# Fitting a minibinder to a Sel1 repeat protein

A helical protein surface poses a chemical problem: a partner must cover its exposed nonpolar groups without stranding the neighboring charges away from water. Here the surface belonged to a Sel1 repeat-containing protein from Streptosporangiales, and the partner was a 67-residue minibinder.

Target: MGVERDEAKSEALLGEAVKSGLPTACGLFADRLSKQGNFEEARRYYQIAAEGGFTEAMPLLAKWYRDGIGGPPDKVQALRWLLKLIDFGDNSRWREIMSLARSMSDEEIREATRLVDRADEADFLIQKAKR

Starting binder: MDVEEILRRLKKIMFNLSDDEQFFRNLRLNRRLKKIIKKGKSGSEAGKKLVKEIEEALKIAKEAEKK

Here is the predicted structure of the unmutated complex.
Amino acid sequence: MGVERDEAKSEALLGEAVKSGLPTACGLFADRLSKQGNFEEARRYYQIAAEGGFTEAMPLLAKWYRDGIGGPPDKVQALRWLLKLIDFGDNSRWREIMSLARSMSDEEIREATRLVDRADEADFLIQKAKR
Amino acid sequence: MDVEEILRRLKKIMFNLSDDEQFFRNLRLNRRLKKIIKKGKSGSEAGKKLVKEIEEALKIAKEAEKK
Repeated sequence: MGVERDEAKSEALLGEAVKSGLPTACGLFADRLSKQGNFEEARRYYQIAAEGGFTEAMPLLAKWYRDGIGGPPDKVQALRWLLKLIDFGDNSRWREIMSLARSMSDEEIREATRLVDRADEADFLIQKAKR
Repeated sequence: MDVEEILRRLKKIMFNLSDDEQFFRNLRLNRRLKKIIKKGKSGSEAGKKLVKEIEEALKIAKEAEKK
């Protein structure tokens, strides 16, 4: 059996796991797409992985949305994923959150906080960002 | 004093009187309090955990008020 046949079989197995929506598999698939330079598809699969709870995709995805990698910039999505990391115990990115929030409208901040069930915190974050 | 009023006062202290780093630590605390309150309406074990978390939050709030 040749290397090409083994790679095709491995690719098919990964594809099945991705179709099943397994977050880790979606993240691995996105890594492969990124290495191939296919950033648009990579961002889509990192998003699926992050929505499924694959926390390792979240800081990367926030940066990609902030900087417009794999598609247009989206500060709402960037802030969404940084705030989501707090749910998993990662408060280390608070300076990044503040810098991003200072560049956002009040409505954009409210939308990001709604997406992570933190709407009751939005006005406090808005006020802190304007200082 | 009921739980909702206590939470209103806690949020004001936690988010208006804290420096930047403490503010983001308090976001995590607020999330935990919300989850515990939501579940505490359904069970006594959750109620005990809720009391403990409220006691921790009040301790933090008292420290913040001294600033």

All structures and binding effects described here were predicted by computation rather than measured. Each step mutated the working design, the best binder found up to that point.

## The binder's loop and flanking helices

The first step combined F15K in the binder's loop with F24G and N30R in helix 2. The original residues had no assignable contacts, because the starting binder could not be placed reliably on the target. The variant was inferior by the score and was discarded. It too lacked a reliable placement, leaving no structural explanation.

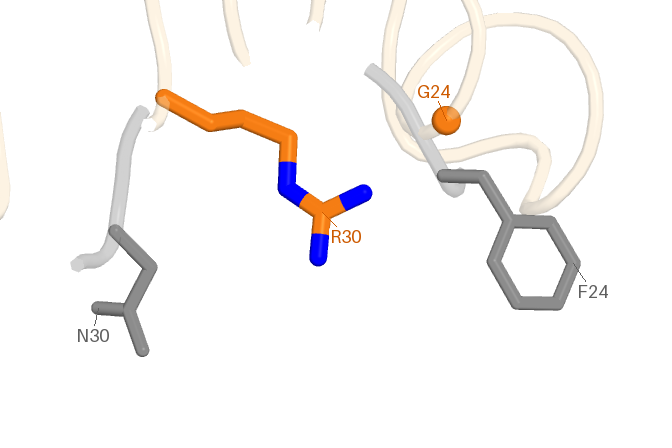
F24G and N30R, with the old binder laid onto the new pose; close-ups show old side chains in gray, new ones in orange and target residues in blue, though none is near enough here. In every panel, a dashed line is a polar contact in that particular model; the text goes by what most predictions agree on, which may be fewer bonds.

S18K replaced a loop serine, likewise without defined contacts. Predicted affinity was essentially unchanged, and the starting design was retained. The lysine only grazed target K128 and R131.

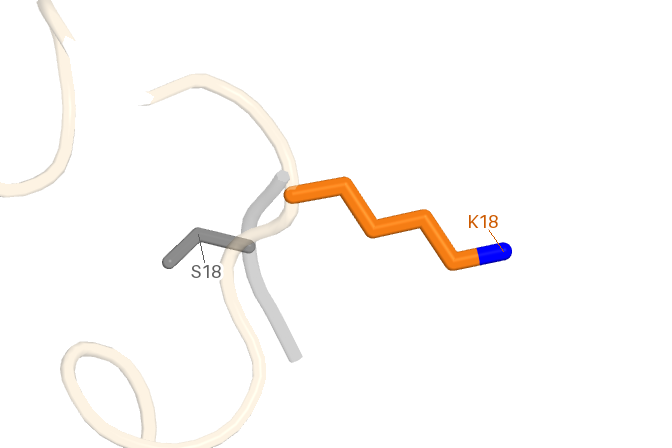
S18K, with the old binder laid onto the new pose and no target residue near enough to draw.

N16V changed another loop residue with no known partner. Predicted affinity rose, and the variant became the working design. The valine rested against target F124, suggesting that a small hydrocarbon suited this aromatic ring better than a polar amide did.

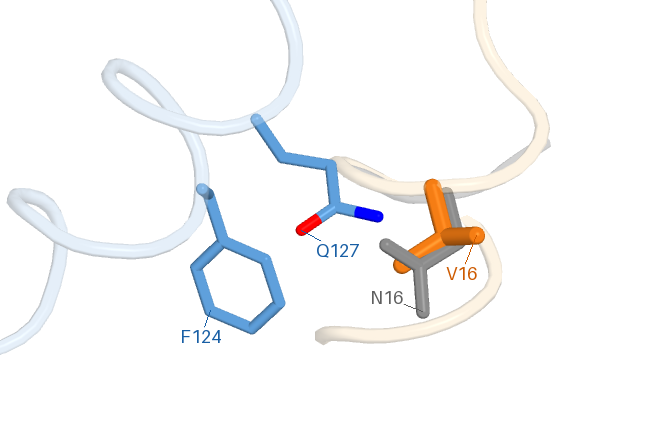
N16V with target F124 and Q127.

F15K was then tested alone, removing a binder ring that now lay against target F124. The modelled interface deteriorated sharply, and the mutation was rejected. No dependable pose remained, probably because a flexible, charged lysine could not replace the aromatic packing.

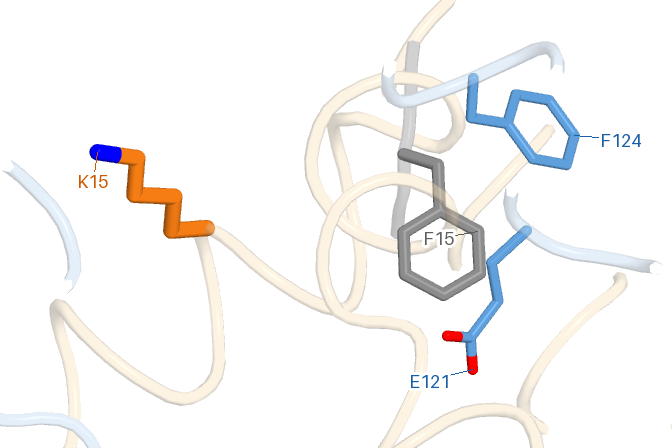
F15K laid onto the earlier design's pose, with target E121 and F124.

The next step joined K11E in helix 1 to L17V and S18K in the loop. Binder K11 had formed a salt bridge with target D120, L17 had no stable partner, and S18 had a backbone hydrogen bond to target K128. Predicted affinity rose greatly, and all three mutations were carried forward.

Binder E11 and M14 now met target F124, binder F15 reached target Q127 and K128, and V17 brushed that same lysine. Binder K18 had no lasting contact, while V16, F24 and L27 left target F124, L125 and I86, respectively. The gain may have come from this broad repacking, but no single mutation could be credited.

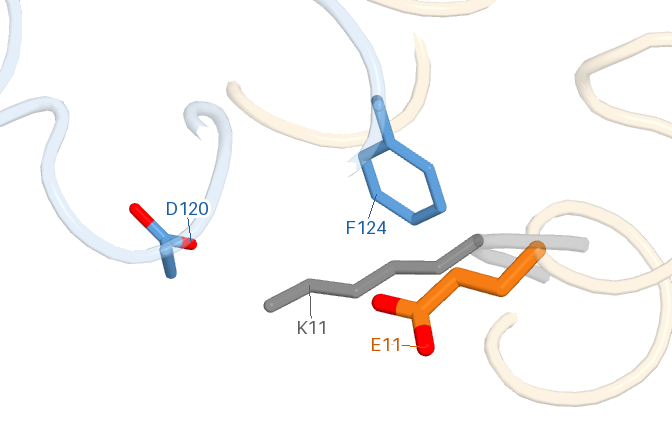
K11E with target D120 and F124.

## Helix 2 against the target's aromatic and acidic residues

F15T, E21I and R31H were introduced together. Binder F15 had touched target F124, Q127 and K128, and binder E21 had leaned on target W94. Binder R31 had formed salt bridges with target D87 and E121, hydrogen-bonded to the D117 backbone, and lain against R118 despite their like charges. The variant was far inferior by the score and was dropped. It could not be placed reliably, and the three mutations' effects could not be separated.

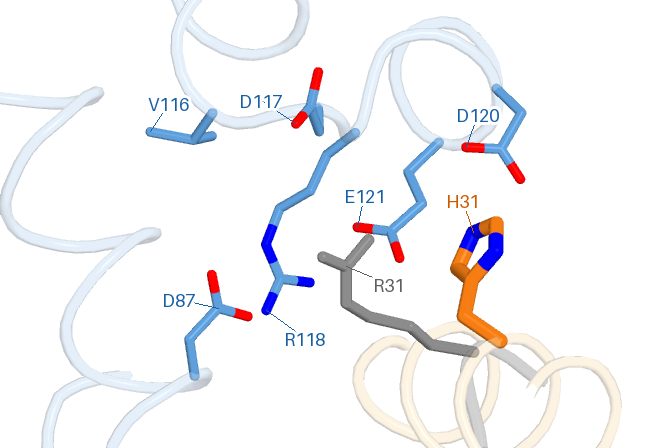
R31H laid onto the earlier design's pose, with target D87, V116, D117, R118, D120 and E121.

E21D shortened the binder side chain touching target W94 by one methylene. Predicted affinity fell steeply, so glutamate stayed. The aspartate made no persistent contact, and binder D20 lost its packing against target M98. Since the charge was preserved, reach was the likely issue.

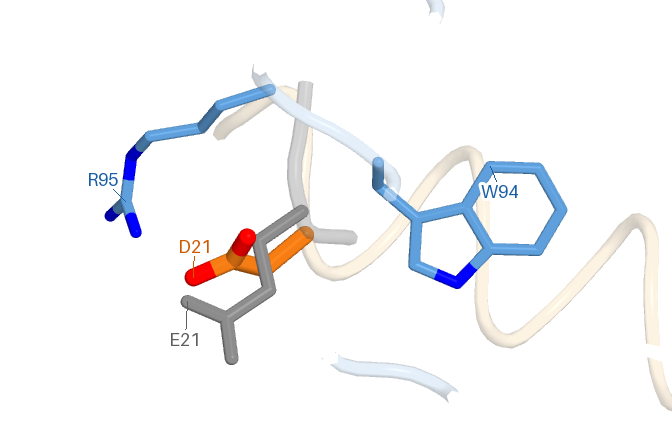
E21D with target W94 and R95.

N30R, now made alone, lengthened a helix 2 residue that had no regular contact with the target. The modelled interface improved, and the mutation entered the working design. The arginine paired with target D120 and lay against F124, plausibly because its charged tip and long stem suited an acid beside a ring. In the first step, its companion mutations or the different background may have hidden this benefit.

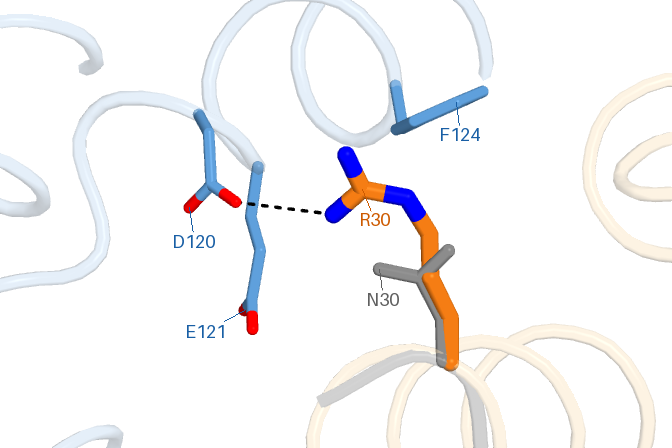
N30R with target D120, E121 and F124.

E21Q removed the charge from the binder residue beside target W94. Predicted affinity held about level, and E21 was kept. Glutamine preserved the contact, supporting the inference that length and shape mattered more here than charge.

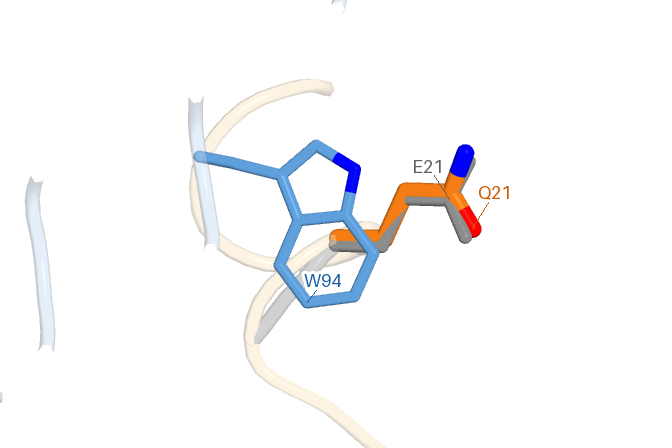
E21Q with target W94.

R31D reversed the binder charge that bridged target D87 and E121. The modelled interface deteriorated greatly, and arginine was retained. Aspartate formed a salt bridge with target R118 but sat near the like charge of E121. That new pair, even with added backbone hydrogen bonds from the binder's loop, apparently could not repay the loss of the arginine's network.

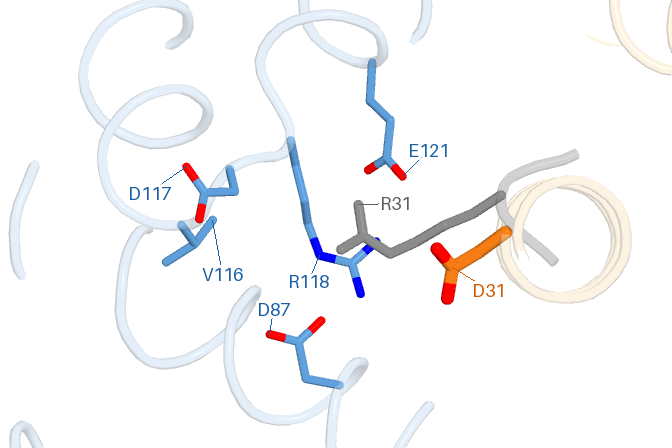
R31D with target D87, V116, D117, R118 and E121.

## Helix 1 beside target F124

E11Y put an aromatic ring where the binder's glutamate had touched target F124. Predicted affinity fell sharply, and the mutation was set aside. Tyrosine still met F124, but binder F15, F23 and L27 lost their packing against target K128, F124's neighbor L125, and F124 itself, respectively. Binder V17, K18 and D20 gained contacts with target K128. The bulkier residue may have disturbed how the binder was seated.

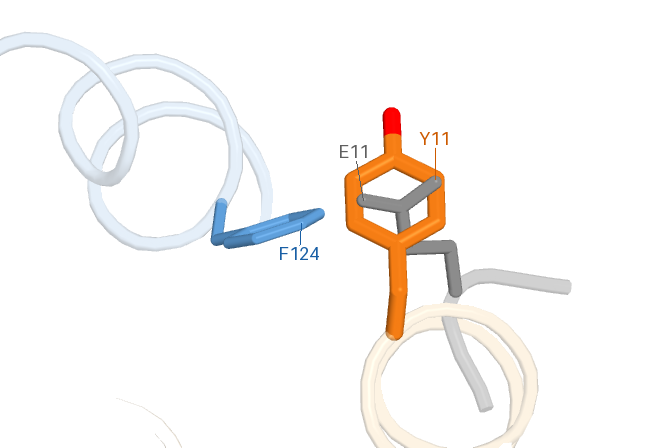
E11Y with target F124.

## Helix 2 along target N91, W94 and R102

D20E, R28I and K49R came as a group. Binder D20 had rested on target W94 and M98 while forming salt bridges with R102 and K128. Binder R28 had hydrogen-bonded to target N91, and K49 in helix 3 had no stable partner. The variant was comparable by the score and was not adopted. Binder E20 kept the aspartate's contacts except the K128 bridge, I28 touched target I86 and N91, and R49 remained unengaged. Small gains and losses may have cancelled.

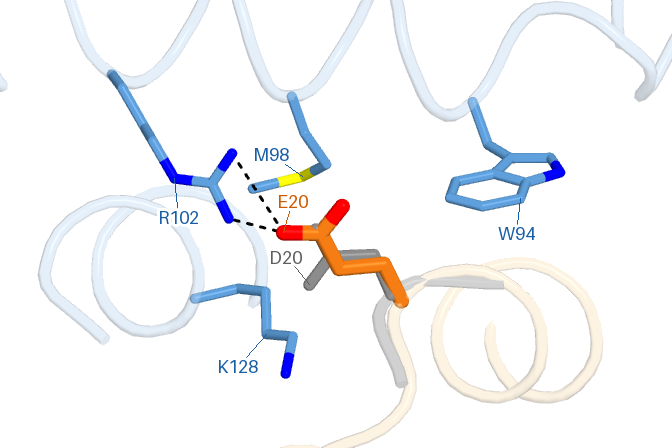
D20E with target W94, M98, R102 and K128.

R28K exchanged the binder arginine that packed against and hydrogen-bonded to target N91 for another base. Predicted affinity scarcely moved, and R28 stayed. Lysine only skimmed N91, and binder R31 lost its hydrogen bond to target D117, so neither bond appeared essential.

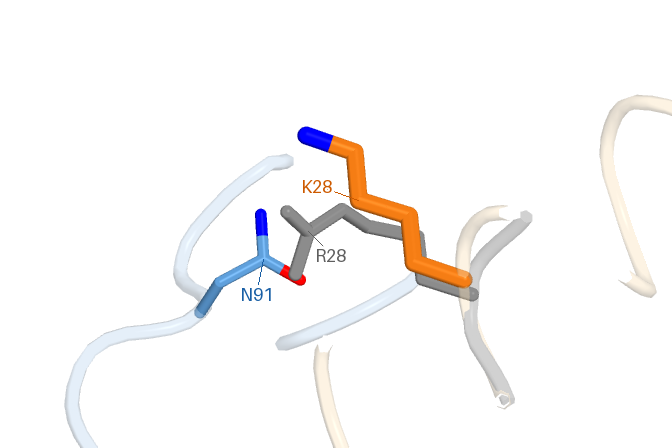
R28K with target N91.

E21V placed a short, branched hydrocarbon at the binder position touching target W94. The variant was far inferior by the score and was rejected. Valine still touched W94, but the pose shifted: binder D20 lost target M98 and R102, and binder F23 lost target L125. Together with the aspartate and glutamine results, this suggested a need for a longer side chain with an unbranched stem.

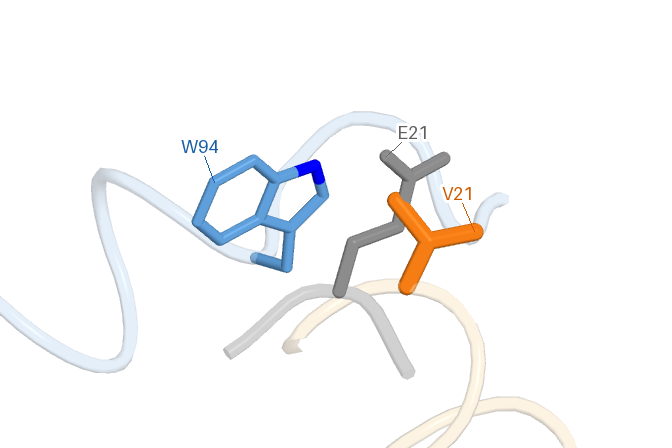
E21V with target W94.

## The loop and helices across the binding face

F15L, D20W and R30Y altered several regions at once. Binder F15 had covered target F124, Q127 and K128; D20 had engaged target W94, M98, R102 and K128; and R30 had spanned target D120 and F124. Predicted affinity fell a long way, and none was kept. Binder W20 spread across target W94, M98, L125, K128 and A129, while L15 and Y30 still touched target F124. The salt bridges from binder positions 20 and 30 were gone, however. Added packing perhaps failed to compensate, although no mutation was isolated.

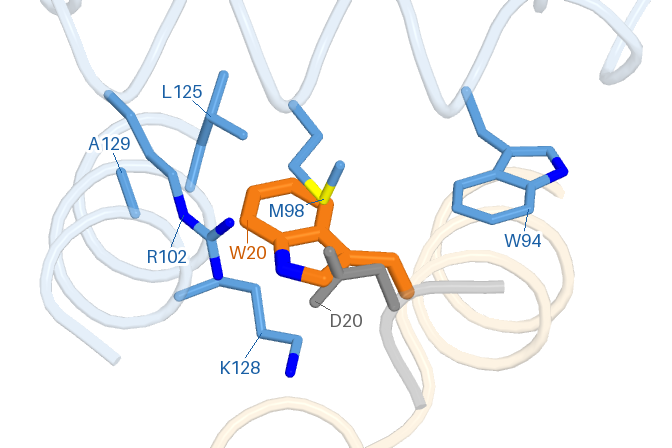
D20W with target W94, M98, R102, L125, K128 and A129.

D20P, R28E and R31E all lay in helix 2, where the old residues' target partners included R102, N91 and the D87 and E121 pair, respectively. The modelled interface deteriorated severely, and the variant was discarded. No trustworthy pose survived. Charge reversal at binder position 31 was a plausible contributor, given R31D, but the other mutations may also have mattered.

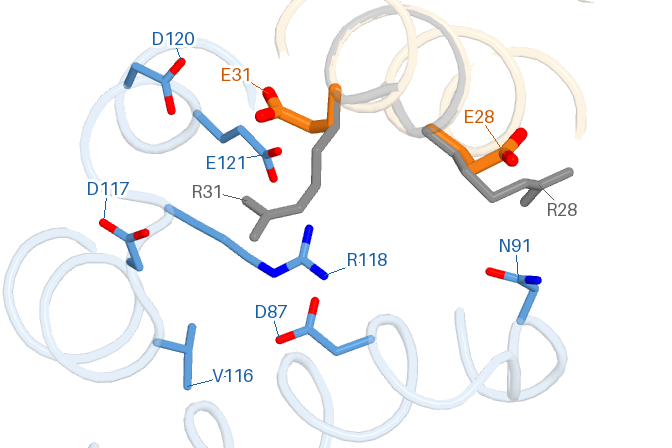
R31E and R28E laid onto the earlier design's pose, with target residues including D87, N91, R118 and E121.

L10V trimmed a helix 1 residue with no sustained target contact. Predicted affinity stayed much the same, and leucine was retained. Valine also remained unengaged. The binder's loop gained backbone hydrogen bonds, while F15 and L27 lost target K128 and F124, respectively. Those two losses had also accompanied E11Y, so they alone probably did not explain its decline.

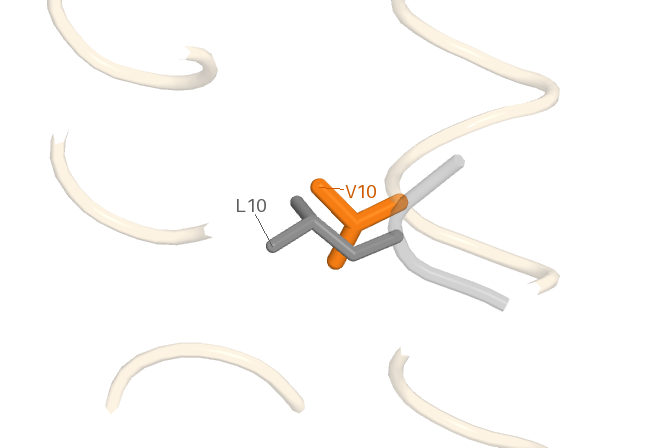
L10V, with no target residue near enough to draw.

## The assembled interface

The best design carried K11E, N16V, L17V, S18K and N30R. It was far superior to the start by the score, and its interface was predicted with confidence.

Final binder: MDVEEILRRLEKIMFVVKDDEQFFRNLRLRRRLKKIIKKGKSGSEAGKKLVKEIEEALKIAKEAEKK

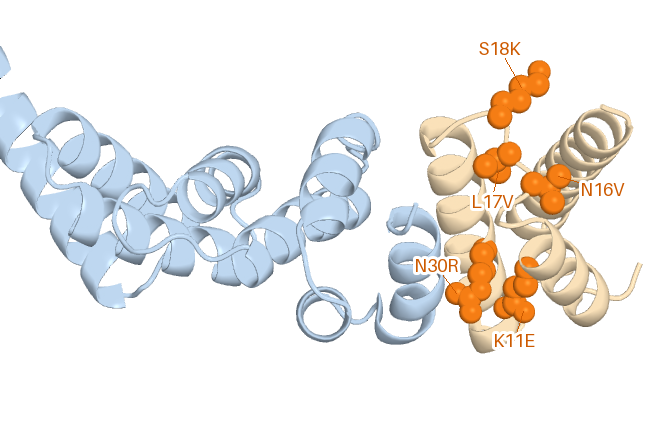
The whole final complex, with the target pale blue, the binder pale orange and side chains that differ from the start as orange spheres.

The predictions favored a binder that surrounded target F124, here with E11, M14, F15, F23, L27 and R30. Phenylalanine was preferred to lysine at binder position 15, and glutamate to tyrosine at 11. A second patch, target W94, I97 and M98, received binder F24. Beside it, binder position 21 was best served by glutamate or glutamine, and position 20 by an acid able to reach target R102.

The target's acids favored basic partners: binder R31 for D87 and E121, and binder R30 and K34 for D120. Binder positions 10, 28 and 49 tolerated modest substitutions. The predictions argued against an acid at 31, a short side chain at 21, a lysine at 15, and aromatic bulk added at the expense of salt bridges.